A phenylalanine on one helix marks the binding site on this target, a BRCT domain-containing protein from Enterococcus. Around it lie a methionine, a threonine at the end of a strand, and several basic side chains. The binder is a helical minibinder of 91 residues. Every structure and binding effect here is computed, not measured.

Target sequence: MNQKYLVFTGTLSTMTRKQAQALVVALGGESQTSVTKQTTHLVIGASRPTLFDESHSFKYQMVEKMKNDGQTIQCIDERAFLEGAITELQRRVRNL

Starting binder: NMIGKLAEKYLKKVFKYLKEVMKKVKSDDIKVLAKLGKLMTKSSKLLSKVEDLRDEYPESFSKKLNDAFNEAVSLFVDTSAAYKKKIKELQ

The binder meets that phenylalanine, target F58, with its second and third helices. Each design applies swaps to the reference, the best binder so far, which begins as the starting sequence.

## Design 1: E51→D

Binder E51, on helix 2, hydrogen-bonds to target T9 and S57 and to the backbone of F58 and K59, while packing against S57 and F58. Consider E51→D: relative to the reference, predicted affinity is sharply lowered. No reliable pose emerges. Aspartate keeps the charge but is one carbon shorter, so it probably cannot reach the same partners.

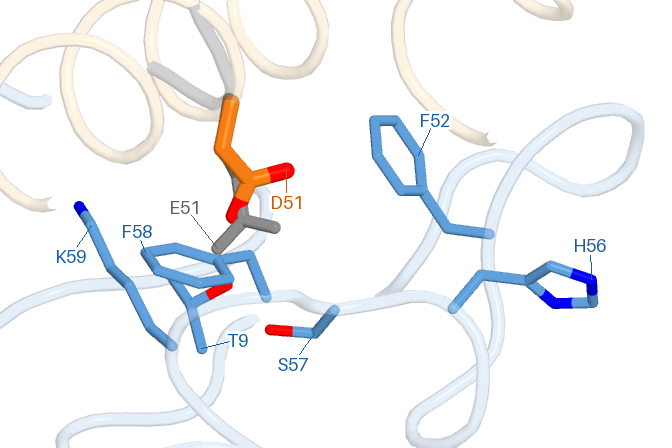
E51→D laid onto the earlier pose near target T9, S57, F58 and K59, with the old side chain gray, the new one orange and target residues blue. Throughout, dashed lines are the polar contacts of just the one model drawn; a bond that most other predictions lack is treated as absent in the text.

## Design 2: E51→S/R54→V

Serine replaces the hydrogen-bonding E51, and valine replaces R54, which grazes target F52 and H56 from the same helix. The predicted effect on binding is strongly negative, and the binder cannot be placed with confidence. Losing the glutamate could be enough to explain this, though the share of R54→V is unknown.

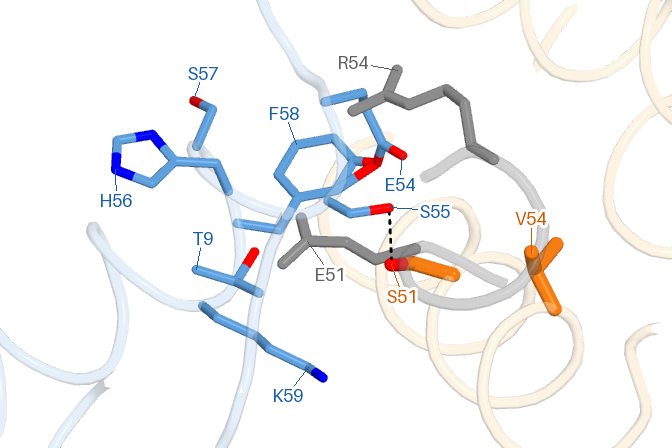
E51→S/R54→V with target T9, H56, S57, F58 and K59.

## Design 3: A81→N/K84→D

On helix 3, A81 has no lasting target contact and K84 forms a salt bridge with target D69. Following both swaps, computed affinity increases. N81 brushes target K65, and D84 forms a salt bridge with that lysine. The new ion pair may be better placed than the old one, but neither swap is tested alone. This design becomes the reference.

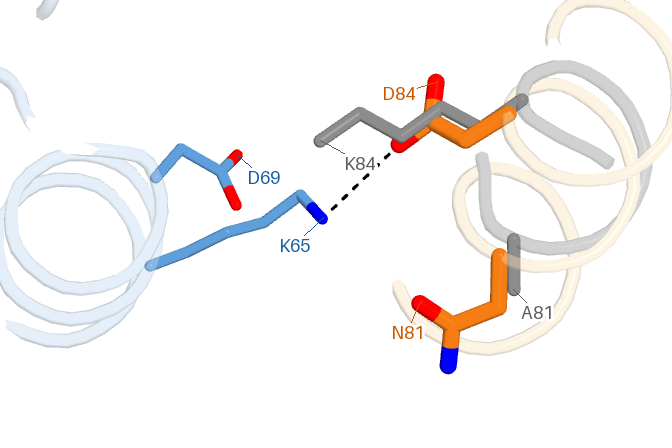
A81→N/K84→D with target K65 and D69.

## Design 4: E51→A/F76→W

E51 bonds to the target around S57, while F76, on helix 3, rests on target F58 and M62. Applied to the reference, E51→A/F76→W is predicted to disfavor binding. A51 makes no stable contact. W76 keeps F58 and M62 and reaches K65, while binder S44 picks up target M62 and binder S48 picks up T33. The added packing apparently fails to repay the lost hydrogen bonds.

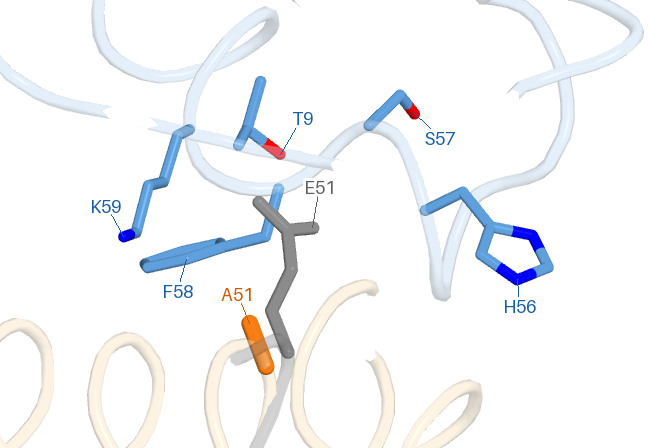
E51→A with target T9, S57, F58 and K59.

## Design 5: D52→K/K63→D

D52, on helix 2, forms salt bridges with target R17 and K59; K63, on helix 3, has no regular partner. Modeling suggests that with both charges reversed, the binder loses much of its affinity. No dependable pose is found. A lysine facing two positive side chains is the likely cause, although the swaps are not separated.

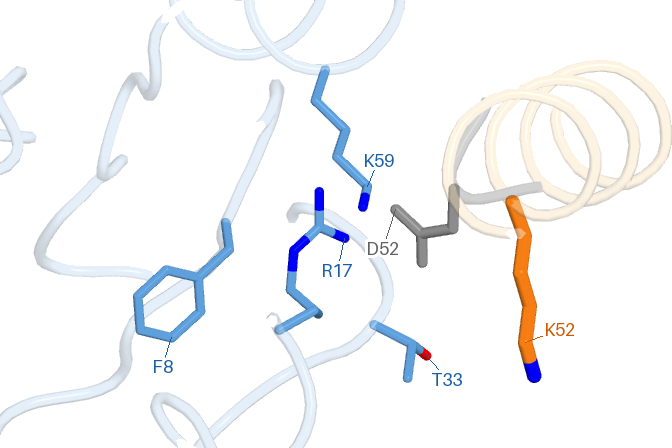
D52→K with target R17, T33 and K59.

## Design 6: K35→A

K35 sits on helix 2 without steady target contact. K35→A on the binder: predicted binding is about flat against the reference. Alanine makes no contact either, as expected away from the interface. The reference keeps K35.

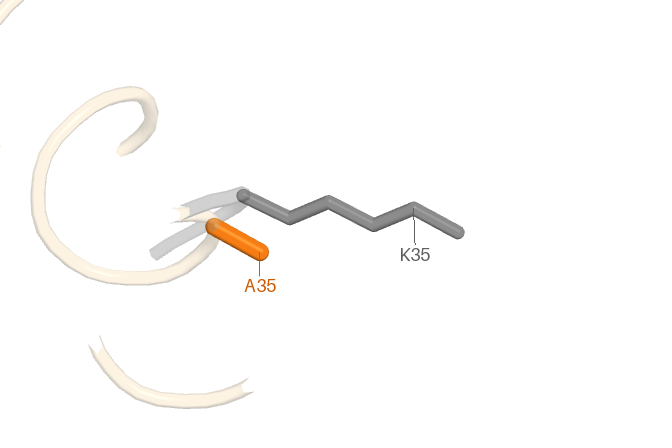
K35→A, with no target residue close enough to draw.

## Design 7: E51→I/F76→K

Consider isoleucine in place of the hydrogen-bonding E51, and lysine in place of F76, which covers target F58 and M62. Modeled affinity is greatly lowered, with no trustworthy pose. Isoleucine's side chain cannot hydrogen-bond, and lysine brings charge to a nonpolar patch, so either or both could be responsible.

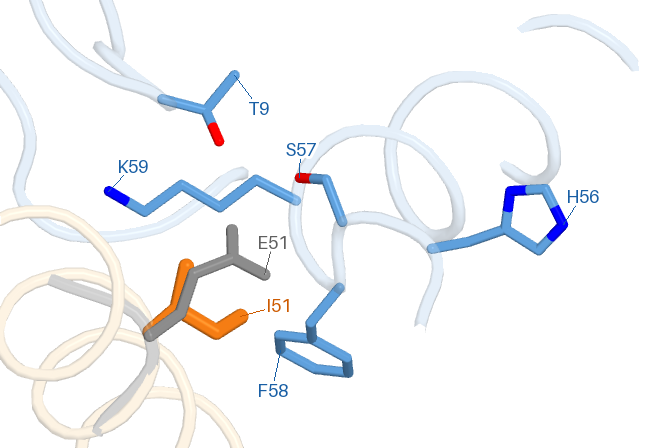
E51→I laid onto the earlier pose, with target T9, S57, F58 and K59.

## Design 8: F76→Y

Here only F76, the ring against target F58 and M62, changes. The computed effect of F76→Y is roughly neutral. Tyrosine packs against the same residues, suggesting that the ring does the work and the hydroxyl is merely tolerated. The reference keeps F76.

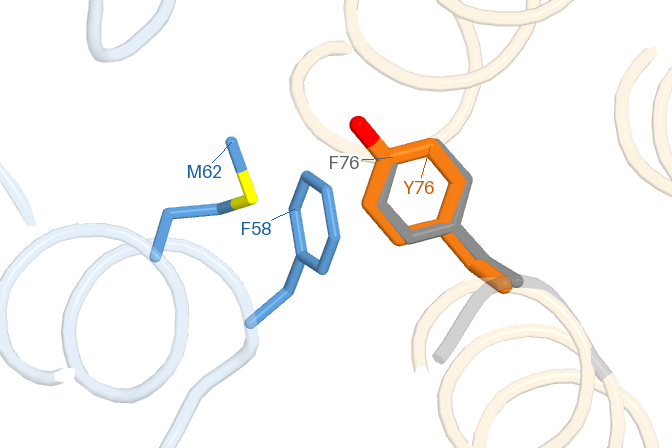
F76→Y with target F58 and M62.

## Design 9: S44→I

S44, on helix 2, lies against target F58 in the reference. Following S44→I, predicted affinity increases. Isoleucine touches both F58 and M62, and probably buries this hydrophobic surface better than a small polar serine does. I44 is carried forward.

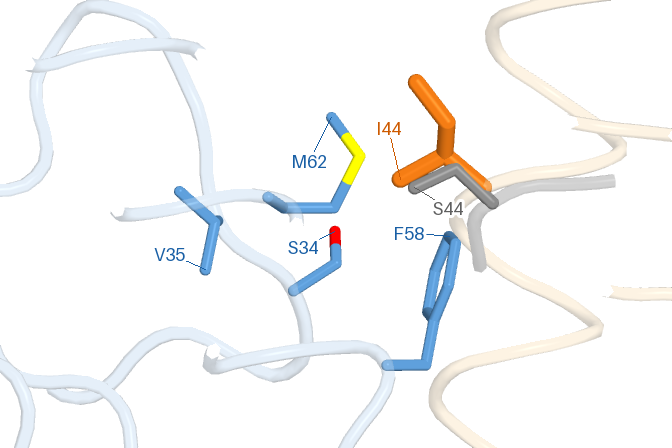
S44→I with target S34, V35, F58 and M62.

## Design 10: L47→Y/S48→H

On helix 2, L47 packs against target F58, and S48 against target S34 in a loop. Applied to the reference, the pair of swaps strongly disfavors binding in the model. No convincing pose remains. Both replacements are bulkier and may crowd a close fit, but their effects cannot be told apart.

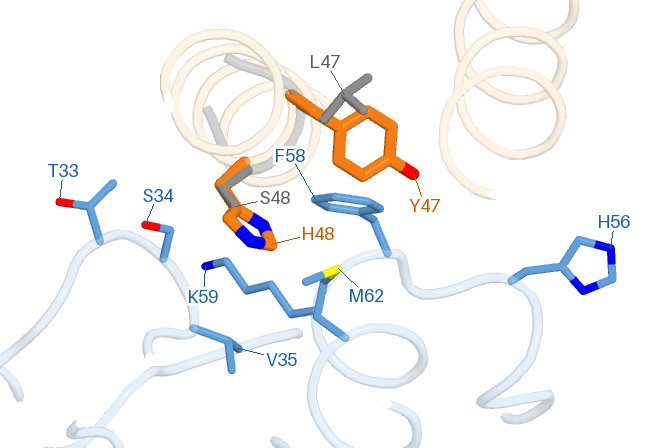
L47→Y/S48→H laid onto the earlier pose, with target T33, S34, F58 and K59.

## Design 11: E51→W

Tryptophan replaces E51, the partner of target T9, S57 and the backbone of F58 and K59. Modeling suggests that the binder loses a great deal of affinity, and it yields no reliable pose. An indole cannot accept hydrogen bonds as a carboxylate does, and it is probably too large for this spot.

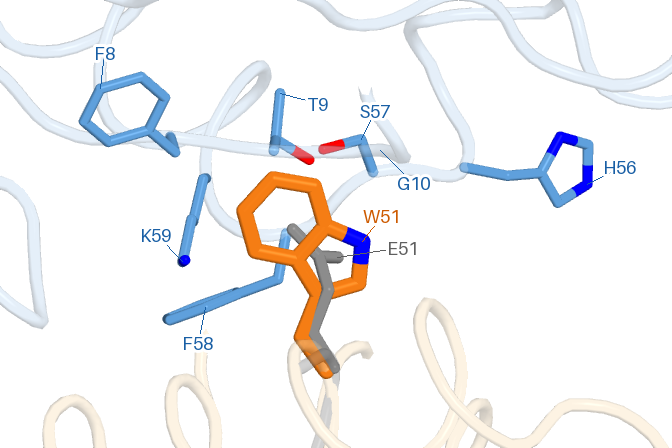
E51→W laid onto the earlier pose, with target T9, G10, S57, F58 and K59.

## Design 12: F69→W

Binder F69, on helix 3, only skims target F58. F69→W on the binder: computed binding is essentially flat. W69 now packs against F58 and binder E51 gains packing with target K59, but binder V73 loses its contact with F58. These changes seem to cancel, and F69 stays.

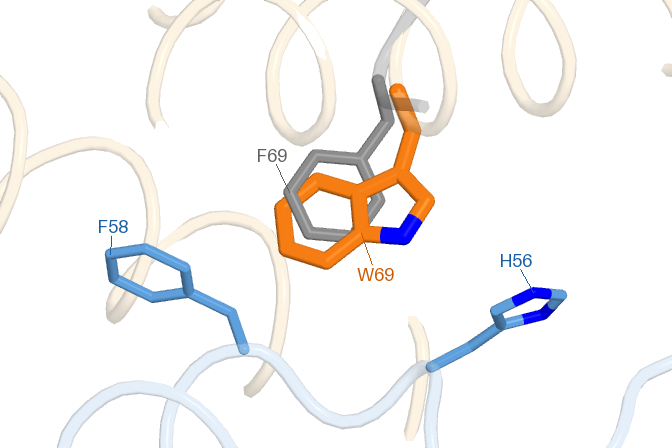
F69→W with target H56 and F58.

## Design 13: K63→P/V77→F

On helix 3, K63 has no steady target contact and V77 lightly touches target Q61. Consider K63→P/V77→F: relative to the reference, predicted affinity is raised. P63 remains out of contact, whereas F77 spreads across target F58, Q61, M62 and K65. That broader packing is the likeliest explanation, though an effect of proline on the binder's shape is not excluded. Both swaps enter the reference.

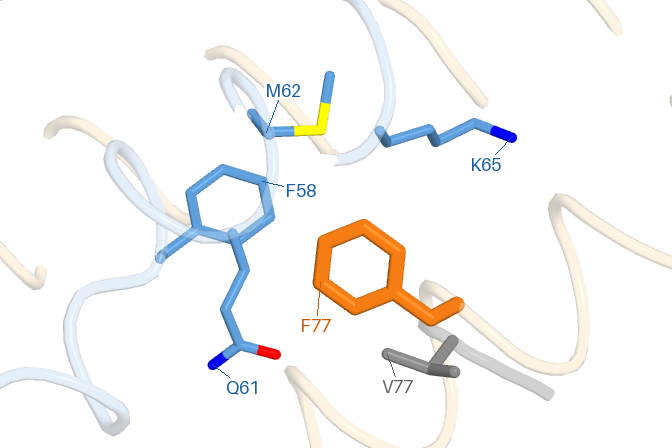
V77→F with target F58, Q61, M62 and K65.

## Design 14: F76→Y

F76 still lies on target F58 and M62, now alongside I44 and F77. The predicted effect of F76→Y is again about neutral. Tyrosine retains those contacts, so the position appears to accept either ring in this setting too. The reference is unchanged.

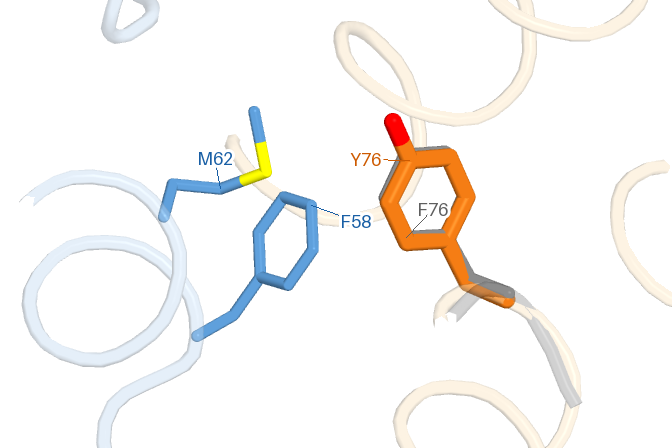
F76→Y with target F58 and M62.

## Design 15: F77→Y

F77 packs against target F58, Q61, M62 and K65. Following F77→Y, modeled affinity decreases. Tyrosine hydrogen-bonds to Q61 and the backbone of M62 and keeps most of the packing, but loses K65. The new bonds may not repay the cost of stripping water from the hydroxyl and shifting the ring. The reference keeps F77.

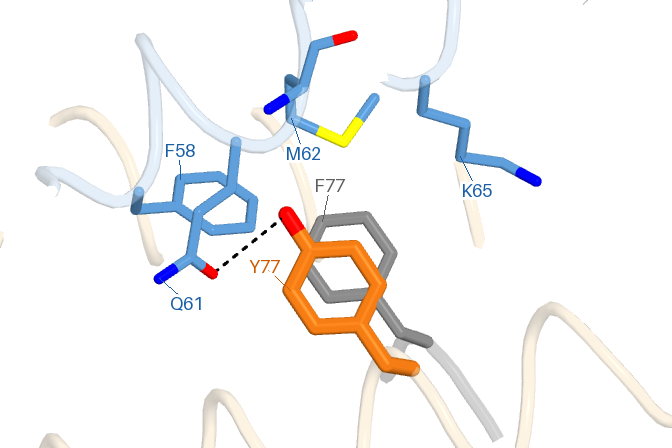
F77→Y with target F58, Q61, M62 and K65.

## Design 16: E51→W

E51 still bonds to target T9, S57 and the backbone of F58 and K59. Applied to the current reference, E51→W is predicted to disfavor binding heavily. Again the pose is unresolved. The extra packing from F77 apparently cannot stand in for the glutamate.

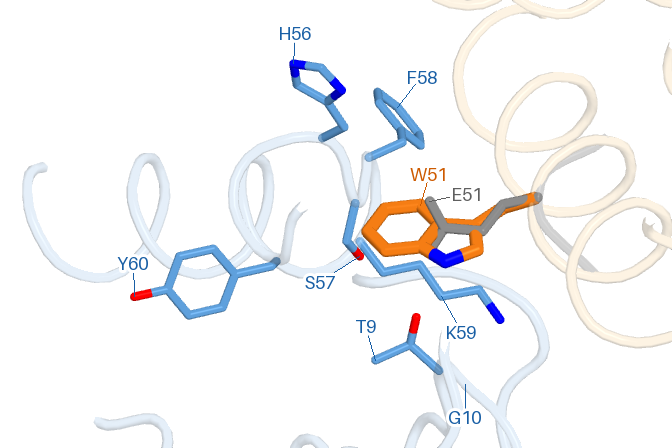
E51→W laid onto the earlier pose, with target T9, S57, F58, K59 and Y60.

## What the target wants

The best binder is design 13, carrying S44→I/K63→P/V77→F/A81→N/K84→D. It is predicted to bind far better than the start, with a confidently modeled interface.

Final binder: NMIGKLAEKYLKKVFKYLKEVMKKVKSDDIKVLAKLGKLMTKSIKLLSKVEDLRDEYPESFSPKLNDAFNEAVSLFFDTSNAYDKKIKELQ

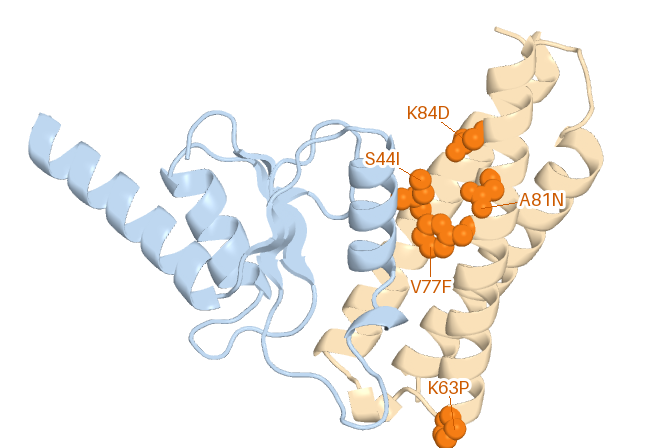
The final complex, with the target pale blue, the binder pale orange and side chains that differ from the start as orange spheres.

The predictions favor glutamate at binder position 51, where its length and carboxylate suit target T9, S57 and the adjoining backbone. Every design that replaces it fares worse. Nearby, binder D52 pairs with target R17 and K59, and binder D55, never varied, meets R17 and the backbone of G10. At the other end, binder D84 pairs with target K65.

The models also favor a hydrophobic cover over target F58 and M62, formed by binder I44, L47, V73, F76 and F77. Position 44 prefers isoleucine to serine, 76 accepts phenylalanine or tyrosine, and 77 prefers phenylalanine despite tyrosine's extra hydrogen bonds. A larger ring at 69 brings no predicted gain.

Beyond replacing E51, the predictions argue against lysine at 52 or 76 and added bulk at 47 and 48, though these warnings rest on paired swaps.